# Side-chain replacements in a minibinder against an ABM domain-containing protein

The starting design was a 92-residue minibinder with four helices, modelled against an ABM domain-containing protein from Sphingomonadaceae.

Target sequence: MLLEIAEIEVRPGAEDEFARAMRETGVPHLAACEGVVSARFGRGVENPSKFTFNVVWTSMEAHQAVRDLEDFGKFRAAFGDLTIGGAMSHYEMDEALAGPSA

Starting binder sequence: SEEIDRMIENLRNSQYQLPFPFPNPRGAKRIVKDLIKENPKAEKFLRRLEKIIEEVEEAEENGKEDIERYYELIDRAREKLIELLEELKREQ

Predicted structure:
Amino acid sequence: MLLEIAEIEVRPGAEDEFARAMRETGVPHLAACEGVVSARFGRGVENPSKFTFNVVWTSMEAHQAVRDLEDFGKFRAAFGDLTIGGAMSHYEMDEALAGPSA
Amino acid sequence: SEEIDRMIENLRNSQYQLPFPFPNPRGAKRIVKDLIKENPKAEKFLRRLEKIIEEVEEAEENGKEDIERYYELIDRAREKLIELLEELKREQ
Repeated sequence: MLLEIAEIEVRPGAEDEFARAMRETGVPHLAACEGVVSARFGRGVENPSKFTFNVVWTSMEAHQAVRDLEDFGKFRAAFGDLTIGGAMSHYEMDEALAGPSA
Repeated sequence: SEEIDRMIENLRNSQYQLPFPFPNPRGAKRIVKDLIKENPKAEKFLRRLEKIIEEVEEAEENGKEDIERYYELIDRAREKLIELLEELKREQ
């Protein structure tokens, strides 16, 4: 399984609008894409203009094929003109170990 | 402005494997539209931005068939956007 960690920066002042767009539209469409195991969205603590997407894919191939999916197009369209940059990285993940608070 | 500086920084520091975060010429277009209100000379950048938007959209289409071509086109669009933003910054 492939973990994608994306970091997205939005225009200062657009944070609440972006968060709402992602919660209401973007992330639901991302999570609906074929090949997605799970999708999590978070807002930066140190920098509230930064956001993260943690997406687990079944494979890199599934991730690359996502471009053809209508749901992925709707996810990206929800970014609108709010974002000013970002980056991502991919990791092959071992199984999670449960902690005492699980 | 601070937004332009941050956008340039993001574009330069992205050692990319993009499909996900991407040079967002629509975000840059929004910034230019806001700047025109204070500096009408910025209007000349809108046409170049619309061209970059078209190039990004073309890269997305080609990414369906050729991921290497996708990355090539996206990298060129990123460079063009950096150049535009630096010119815009100099005219502020």

The binder's first helix lay against target E9, P12, I84 and G85. The following loop placed binder F20 among target A6, F53, F75 and M88. Further along, binder R30 and E60 formed salt bridges with target D81 and R76, respectively. All structures and binding effects described here were computed and await experimental testing.

## E60→D

Shortening binder E60 to aspartate ranked worse than the start. The glutamate, in helix 3, had paired with target R76, and the variant could not be placed reliably. Aspartate keeps the charge but may have lacked the reach.

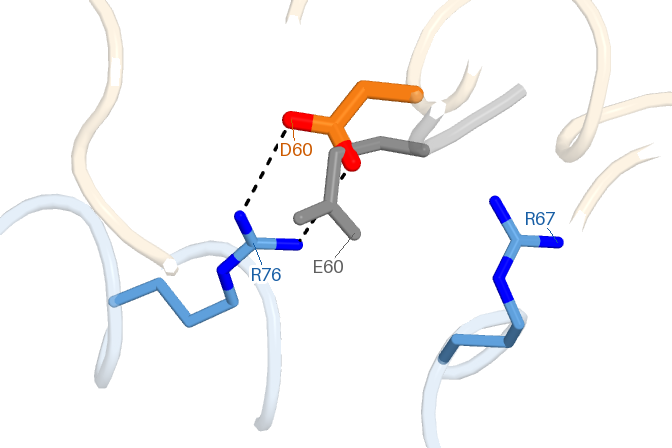
E60→D near target R67 and R76, with the old side chain gray, the new one orange and target residues blue. Each close-up shows one of several predicted models, with close polar atoms joined by dashes; the discussion ignores those that don't recur across predictions.

## F20→Q

The loop replacement F20→Q was predicted to be tolerated, leaving the current lead in place. Glutamine gave up the ring's hydrophobic contacts and only grazed target M88. The binder shifted, and its E60 stopped packing against target R76. These losses do not explain the similar ranking.

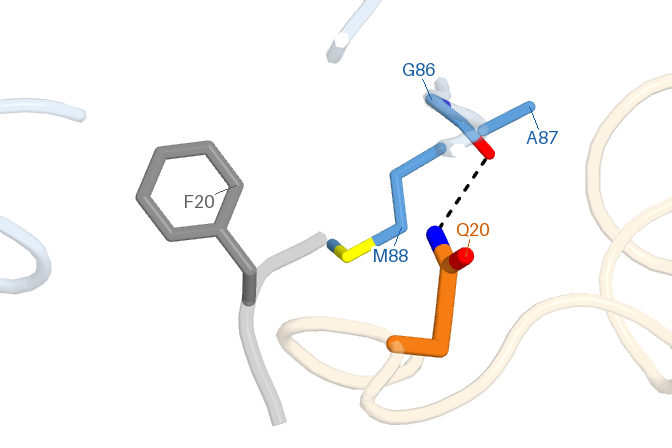
F20→Q near target G86, A87 and M88, with the old binder superposed on the new pose.

## K64→N

K64→N ranked level with the current lead and was not kept. This loop lysine had rested against target D68, whereas asparagine hydrogen-bonded to both R67 and D68. Binder S14 also gained a bond to the target G86 backbone. The new bonds may have merely repaid the cost of displacing water.

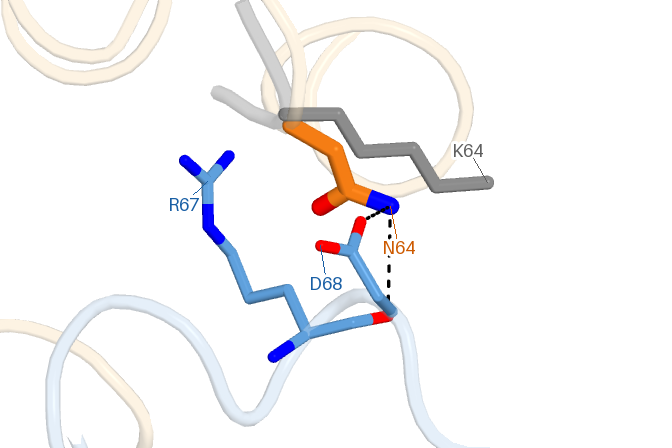
K64→N beside target R67 and D68.

## R6→H and F20→M

Together, R6→H and F20→M were inferior by the score. No dependable binding geometry emerged. Histidine, shorter and mostly neutral, would be unlikely to preserve the helix 1 salt bridge to target E9, although its effect cannot be separated from the methionine's.

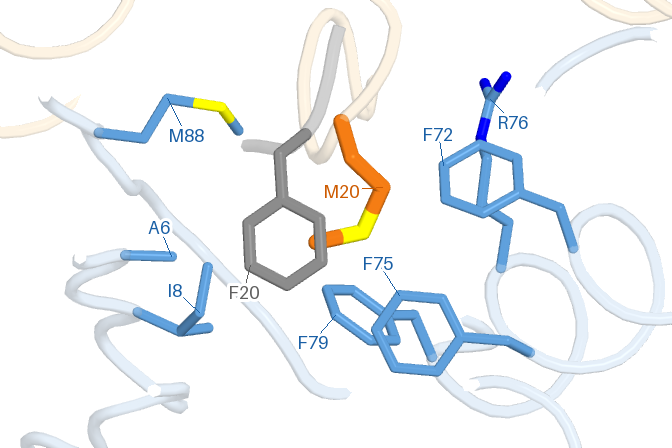
F20→M among target A6, I8, F75 and M88.

## P19→S and R26→Y

Combining P19→S with R26→Y was predicted to be damaging. The loop proline had touched target H63, and the helix 2 arginine had lain against target D81. The variant's placement was uncertain, perhaps because the loop loosened or a positive charge near D81 was lost.

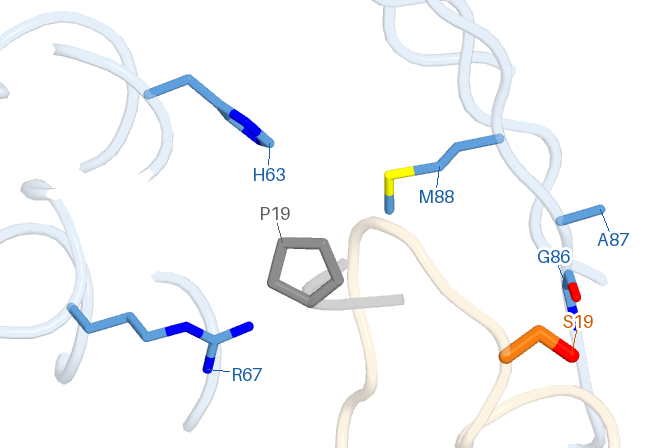
P19→S near target H63, R67 and M88, with the variant superposed on the earlier pose.

## F20→H

With F20→H the ranking hardly moved, and phenylalanine was retained. Histidine made no persistent contact with the hydrophobic patch. Binder Q17 gained packing against target A87, while binder E60 lost its packing against target R76. Again, the phenylalanine contacts appeared dispensable in this design.

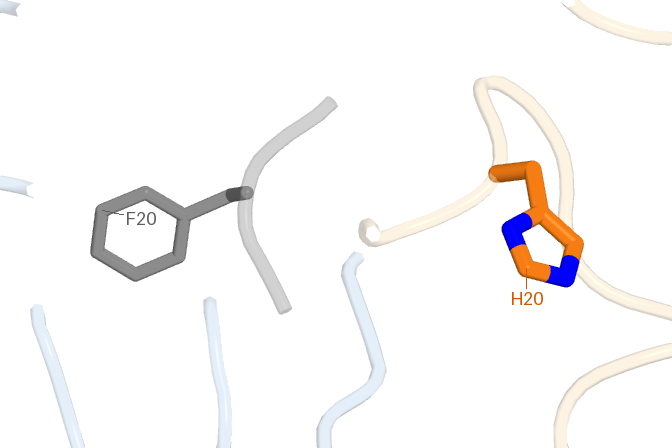
F20→H, with the old binder superposed on the new pose.

## F20→L and P21→G

The adjacent replacements F20→L and P21→G ranked about the same as the current lead and were not adopted. Leucine found hydrophobic partners in target I8, F72 and F75. Glycine lost the proline's contact with target I8 and only brushed R76 and F79.

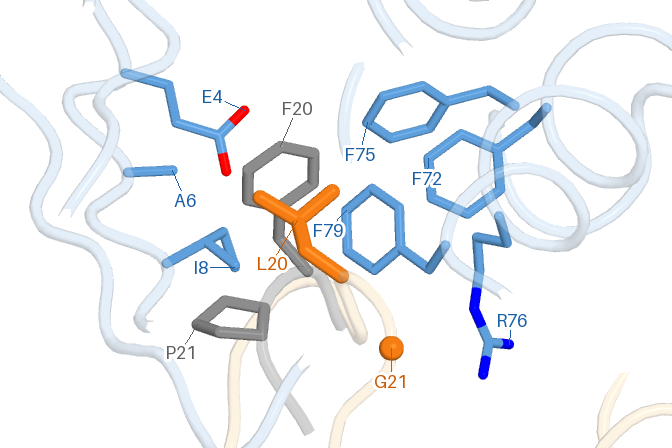
F20→L and P21→G near target I8, F72, F75, R76 and F79.

## P19→D and E60→Q

The step pairing P19→D with E60→Q ranked worse. It removed both the proline beside target H63 and the negative charge facing target R76, and yielded no well-defined complex. Either change could have been responsible.

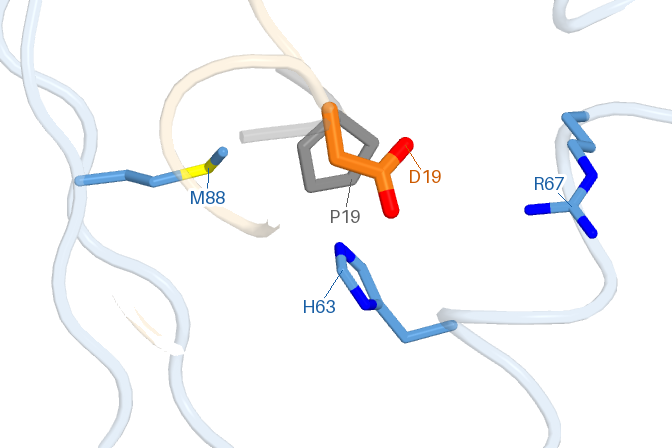
P19→D near target H63, R67 and M88.

## N10→Y and L18→Q

N10→Y with L18→Q was far superior by the score, and this design became the current lead. In helix 1, tyrosine kept the hydrogen bond to target E9 and exchanged one to the I84 backbone for broader packing across E9, I84, G85 and G86. Glycines leave a strand's backbone exposed, which plausibly suits a flat ring. In the loop, binder Q18 lost the backbone hydrogen bond to target R67 and lightly touched M88.

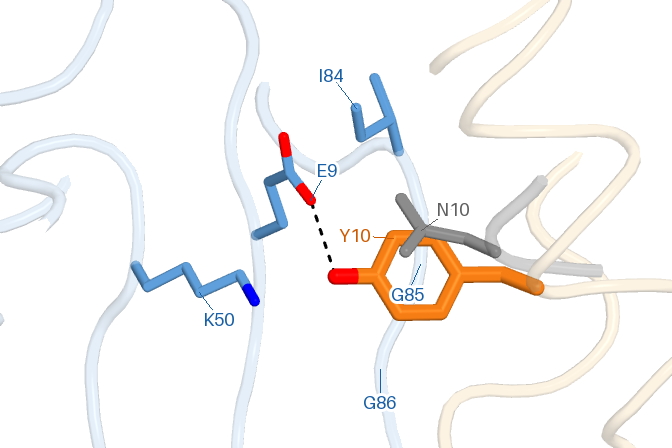
N10→Y against target E9, K50, I84, G85 and G86.

## E3→D and Y10→D

Introducing E3→D and Y10→D into helix 1 ranked far worse. Binder E3 had paired with target R11 and touched P12, while the tyrosine had covered the strand. The variant had no reliable placement. Aspartate at position 10 would remove that cover and might repel target E9.

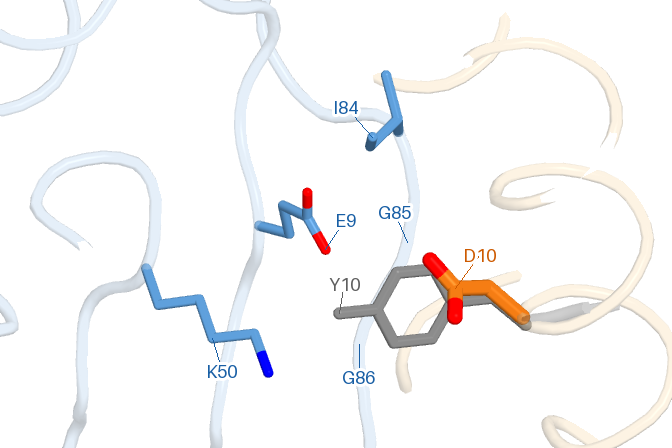
Y10→D near target E9, I84 and G85, with the variant superposed on the earlier pose.

## P19→E and D34→N

P19→E together with D34→N was predicted to be severely damaging. In the current lead, the proline lay against target R67, and the helix 2 aspartate formed a salt bridge with target R11. The variant's binding mode was unresolved, so the two effects could not be distinguished.

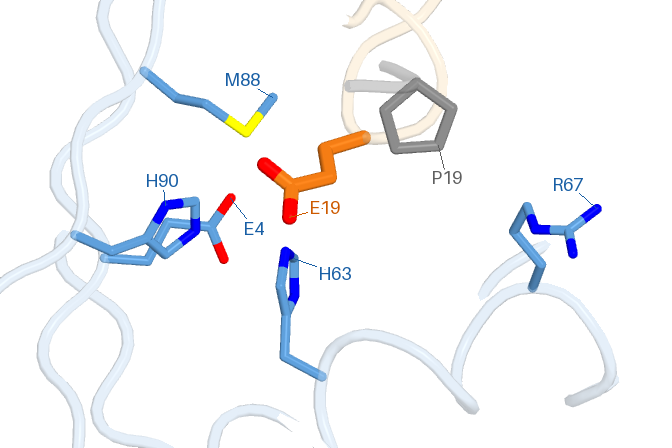
P19→E near target H63, R67 and M88, with the variant superposed on the earlier pose.

## G27→M

By the score, G27→M was far inferior. This helix 2 glycine had sat just within reach of target D81 and T83. No trustworthy arrangement was found with methionine, suggesting too little room for a long side chain.

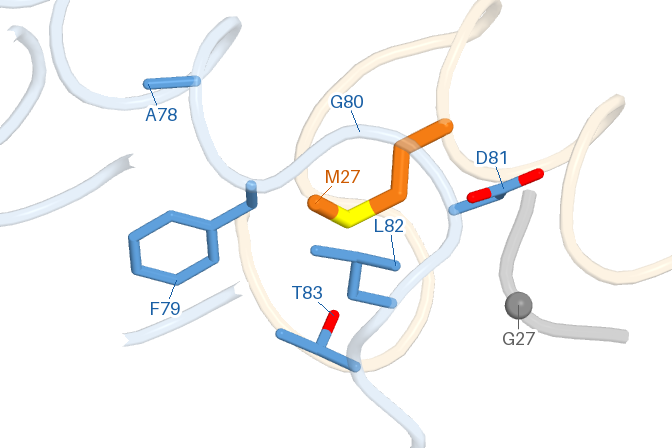
G27→M near target G80, D81 and T83, with the variant superposed on the earlier pose.

## E3→L

E3→L ranked better and was carried forward. Leucine gave up the salt bridge to target R11, kept contact with P12 and added I84, so the start of helix 1 apparently benefited from nonpolar packing. Binder P19, F20 and F22 also gained contacts with target V66, F53 and I8, respectively, although binder D34 lost its salt bridge to target R11.

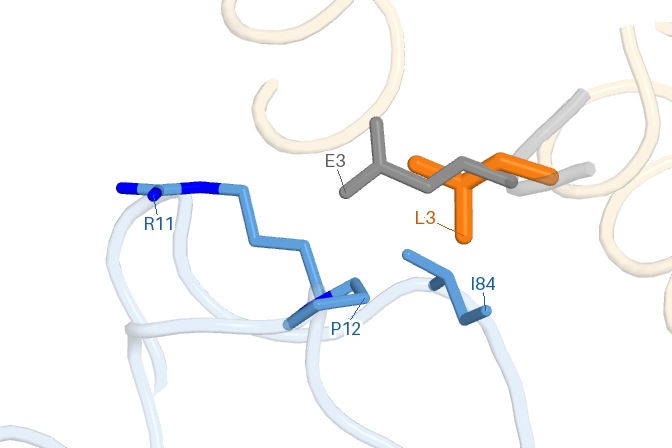
E3→L beside target R11, P12 and I84.

## I67→D

In helix 4, I67→D was predicted to be tolerated but was not retained. Packing against target R67 became a salt bridge with the same residue, and the contacts of binder P21 and F22 rearranged. Arginine offers both an aliphatic stem and a charged tip, which may explain why either partner served.

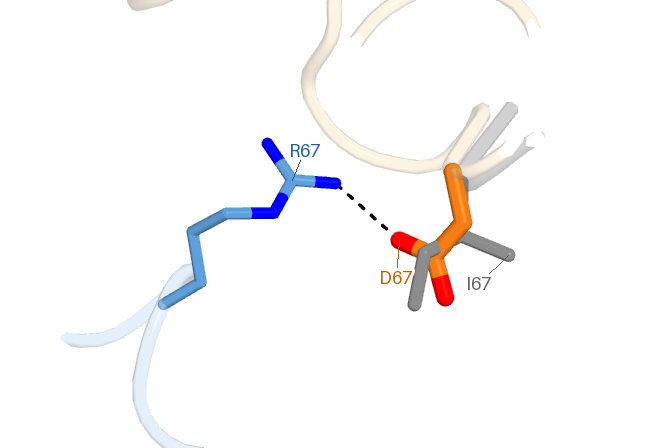
I67→D beside target R67.

## L3→E and N24→F

The reversion L3→E, combined with N24→F, ranked far worse. Glutamate regained its salt bridge to target R11 but lost I84, while phenylalanine could not make the loop's hydrogen bond to target T83. The binder shifted, and its Y10, Q18 and P19 lost contacts. The reversion undid an earlier gain, so the penalty cannot be assigned to position 24 alone.

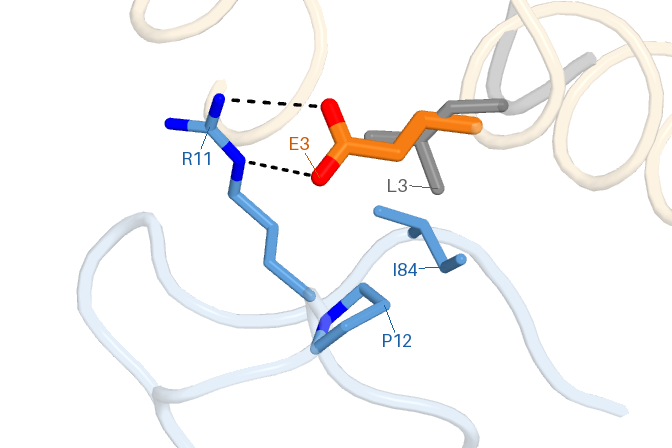
L3→E beside target R11, P12 and I84.

## F20→W and L35→A

F20→W with L35→A was predicted to be advantageous, and both entered the current lead. Tryptophan kept contact with target A6, I8 and M88, exchanging F53, F75 and F79 for G86 and A87. Binder F22 picked up target F79 and T83, while binder R30 lost its salt bridge to target D81. Position 35, in helix 2, had no lasting target contact before or after. The larger ring is therefore the likelier cause, though it was not tested alone.

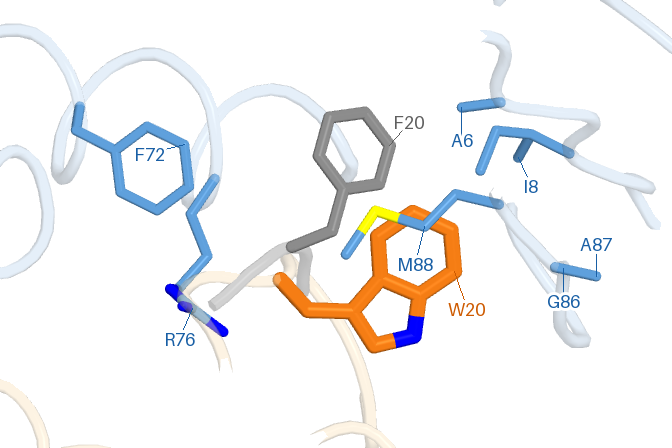
F20→W among target A6, I8, G86, A87 and M88.

## Y10→N

On its own, the reversion Y10→N was far inferior by the score. Asparagine hydrogen-bonded to target E9 and the I84 backbone but packed only against G85, and binder W20 lost contact with target G86 and A87. This step isolated the tyrosine's contribution and suggested that its broad packing outweighed an extra hydrogen bond.

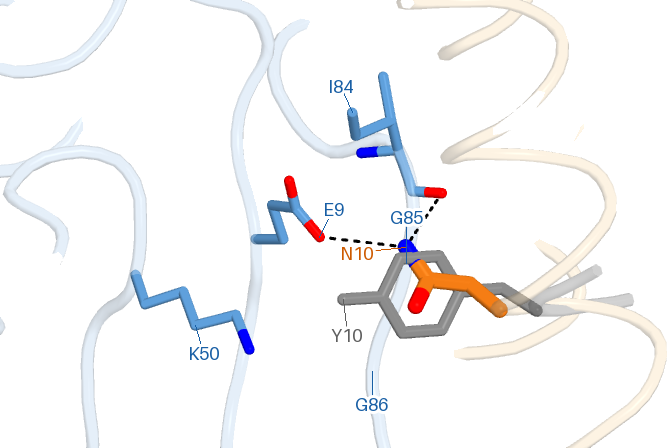
Y10→N near target E9, I84, G85 and G86.

## Y10→M and Q18→L

The pair Y10→M and Q18→L ranked far worse. Methionine still lay against target E9, I84 and G85, but lacked the hydrogen bond and the G86 contact. Leucine scarcely reached target M88, where glutamine had packed, and binder P19 lost target H63, Q64 and V66. A flexible nonpolar chain seemed a poor substitute for tyrosine, although position 18 may have contributed.

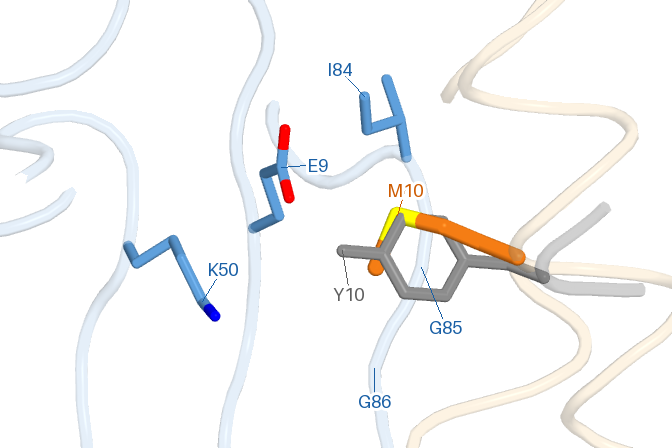
Y10→M near target E9, I84, G85 and G86.

## The final design and what the target favors

The best design carried E3→L, N10→Y, L18→Q, F20→W and L35→A. It ranked far better than the start, and its interface was predicted with confidence.

Final binder sequence: SELIDRMIEYLRNSQYQQPWPFPNPRGAKRIVKDAIKENPKAEKFLRRLEKIIEEVEEAEENGKEDIERYYELIDRAREKLIELLEELKREQ

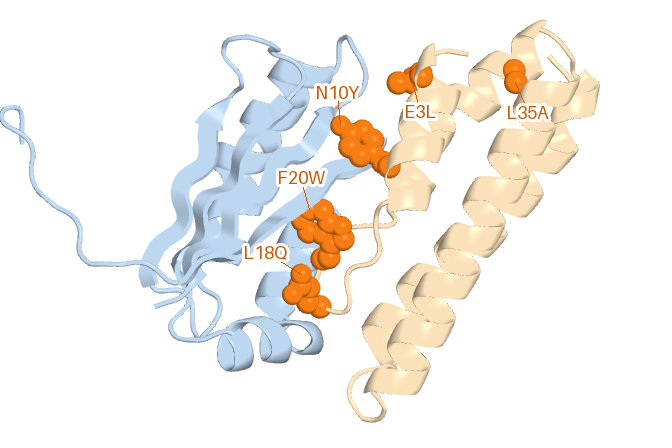
The final complex, with the target pale blue, the binder pale orange and side chains that differ from the start as orange spheres.

The predictions favored covering the target's strands with aromatic and nonpolar side chains. The clearest preferences were tyrosine at binder position 10, spanning target E9 and I84 to G86, and leucine at position 3, against target I84. The binder loop supplied much of the remaining interface: P19 against the helix bearing target H63 and R67, W20 and F22 around target I8, and N24 hydrogen-bonded to target T83. Position 20 accepted several side chains, with tryptophan favored alongside L35→A.

The predictions also favored keeping glycine at binder position 27 and glutamate at position 60, opposite target R76. Added polar bonds from positions 64 and 67 brought no advantage. Changes to avoid were bulk at position 27, a shorter acid at 60 and loss of the tyrosine at 10. Replacing binder P19 or N24 also appeared unfavorable, although neither was changed alone.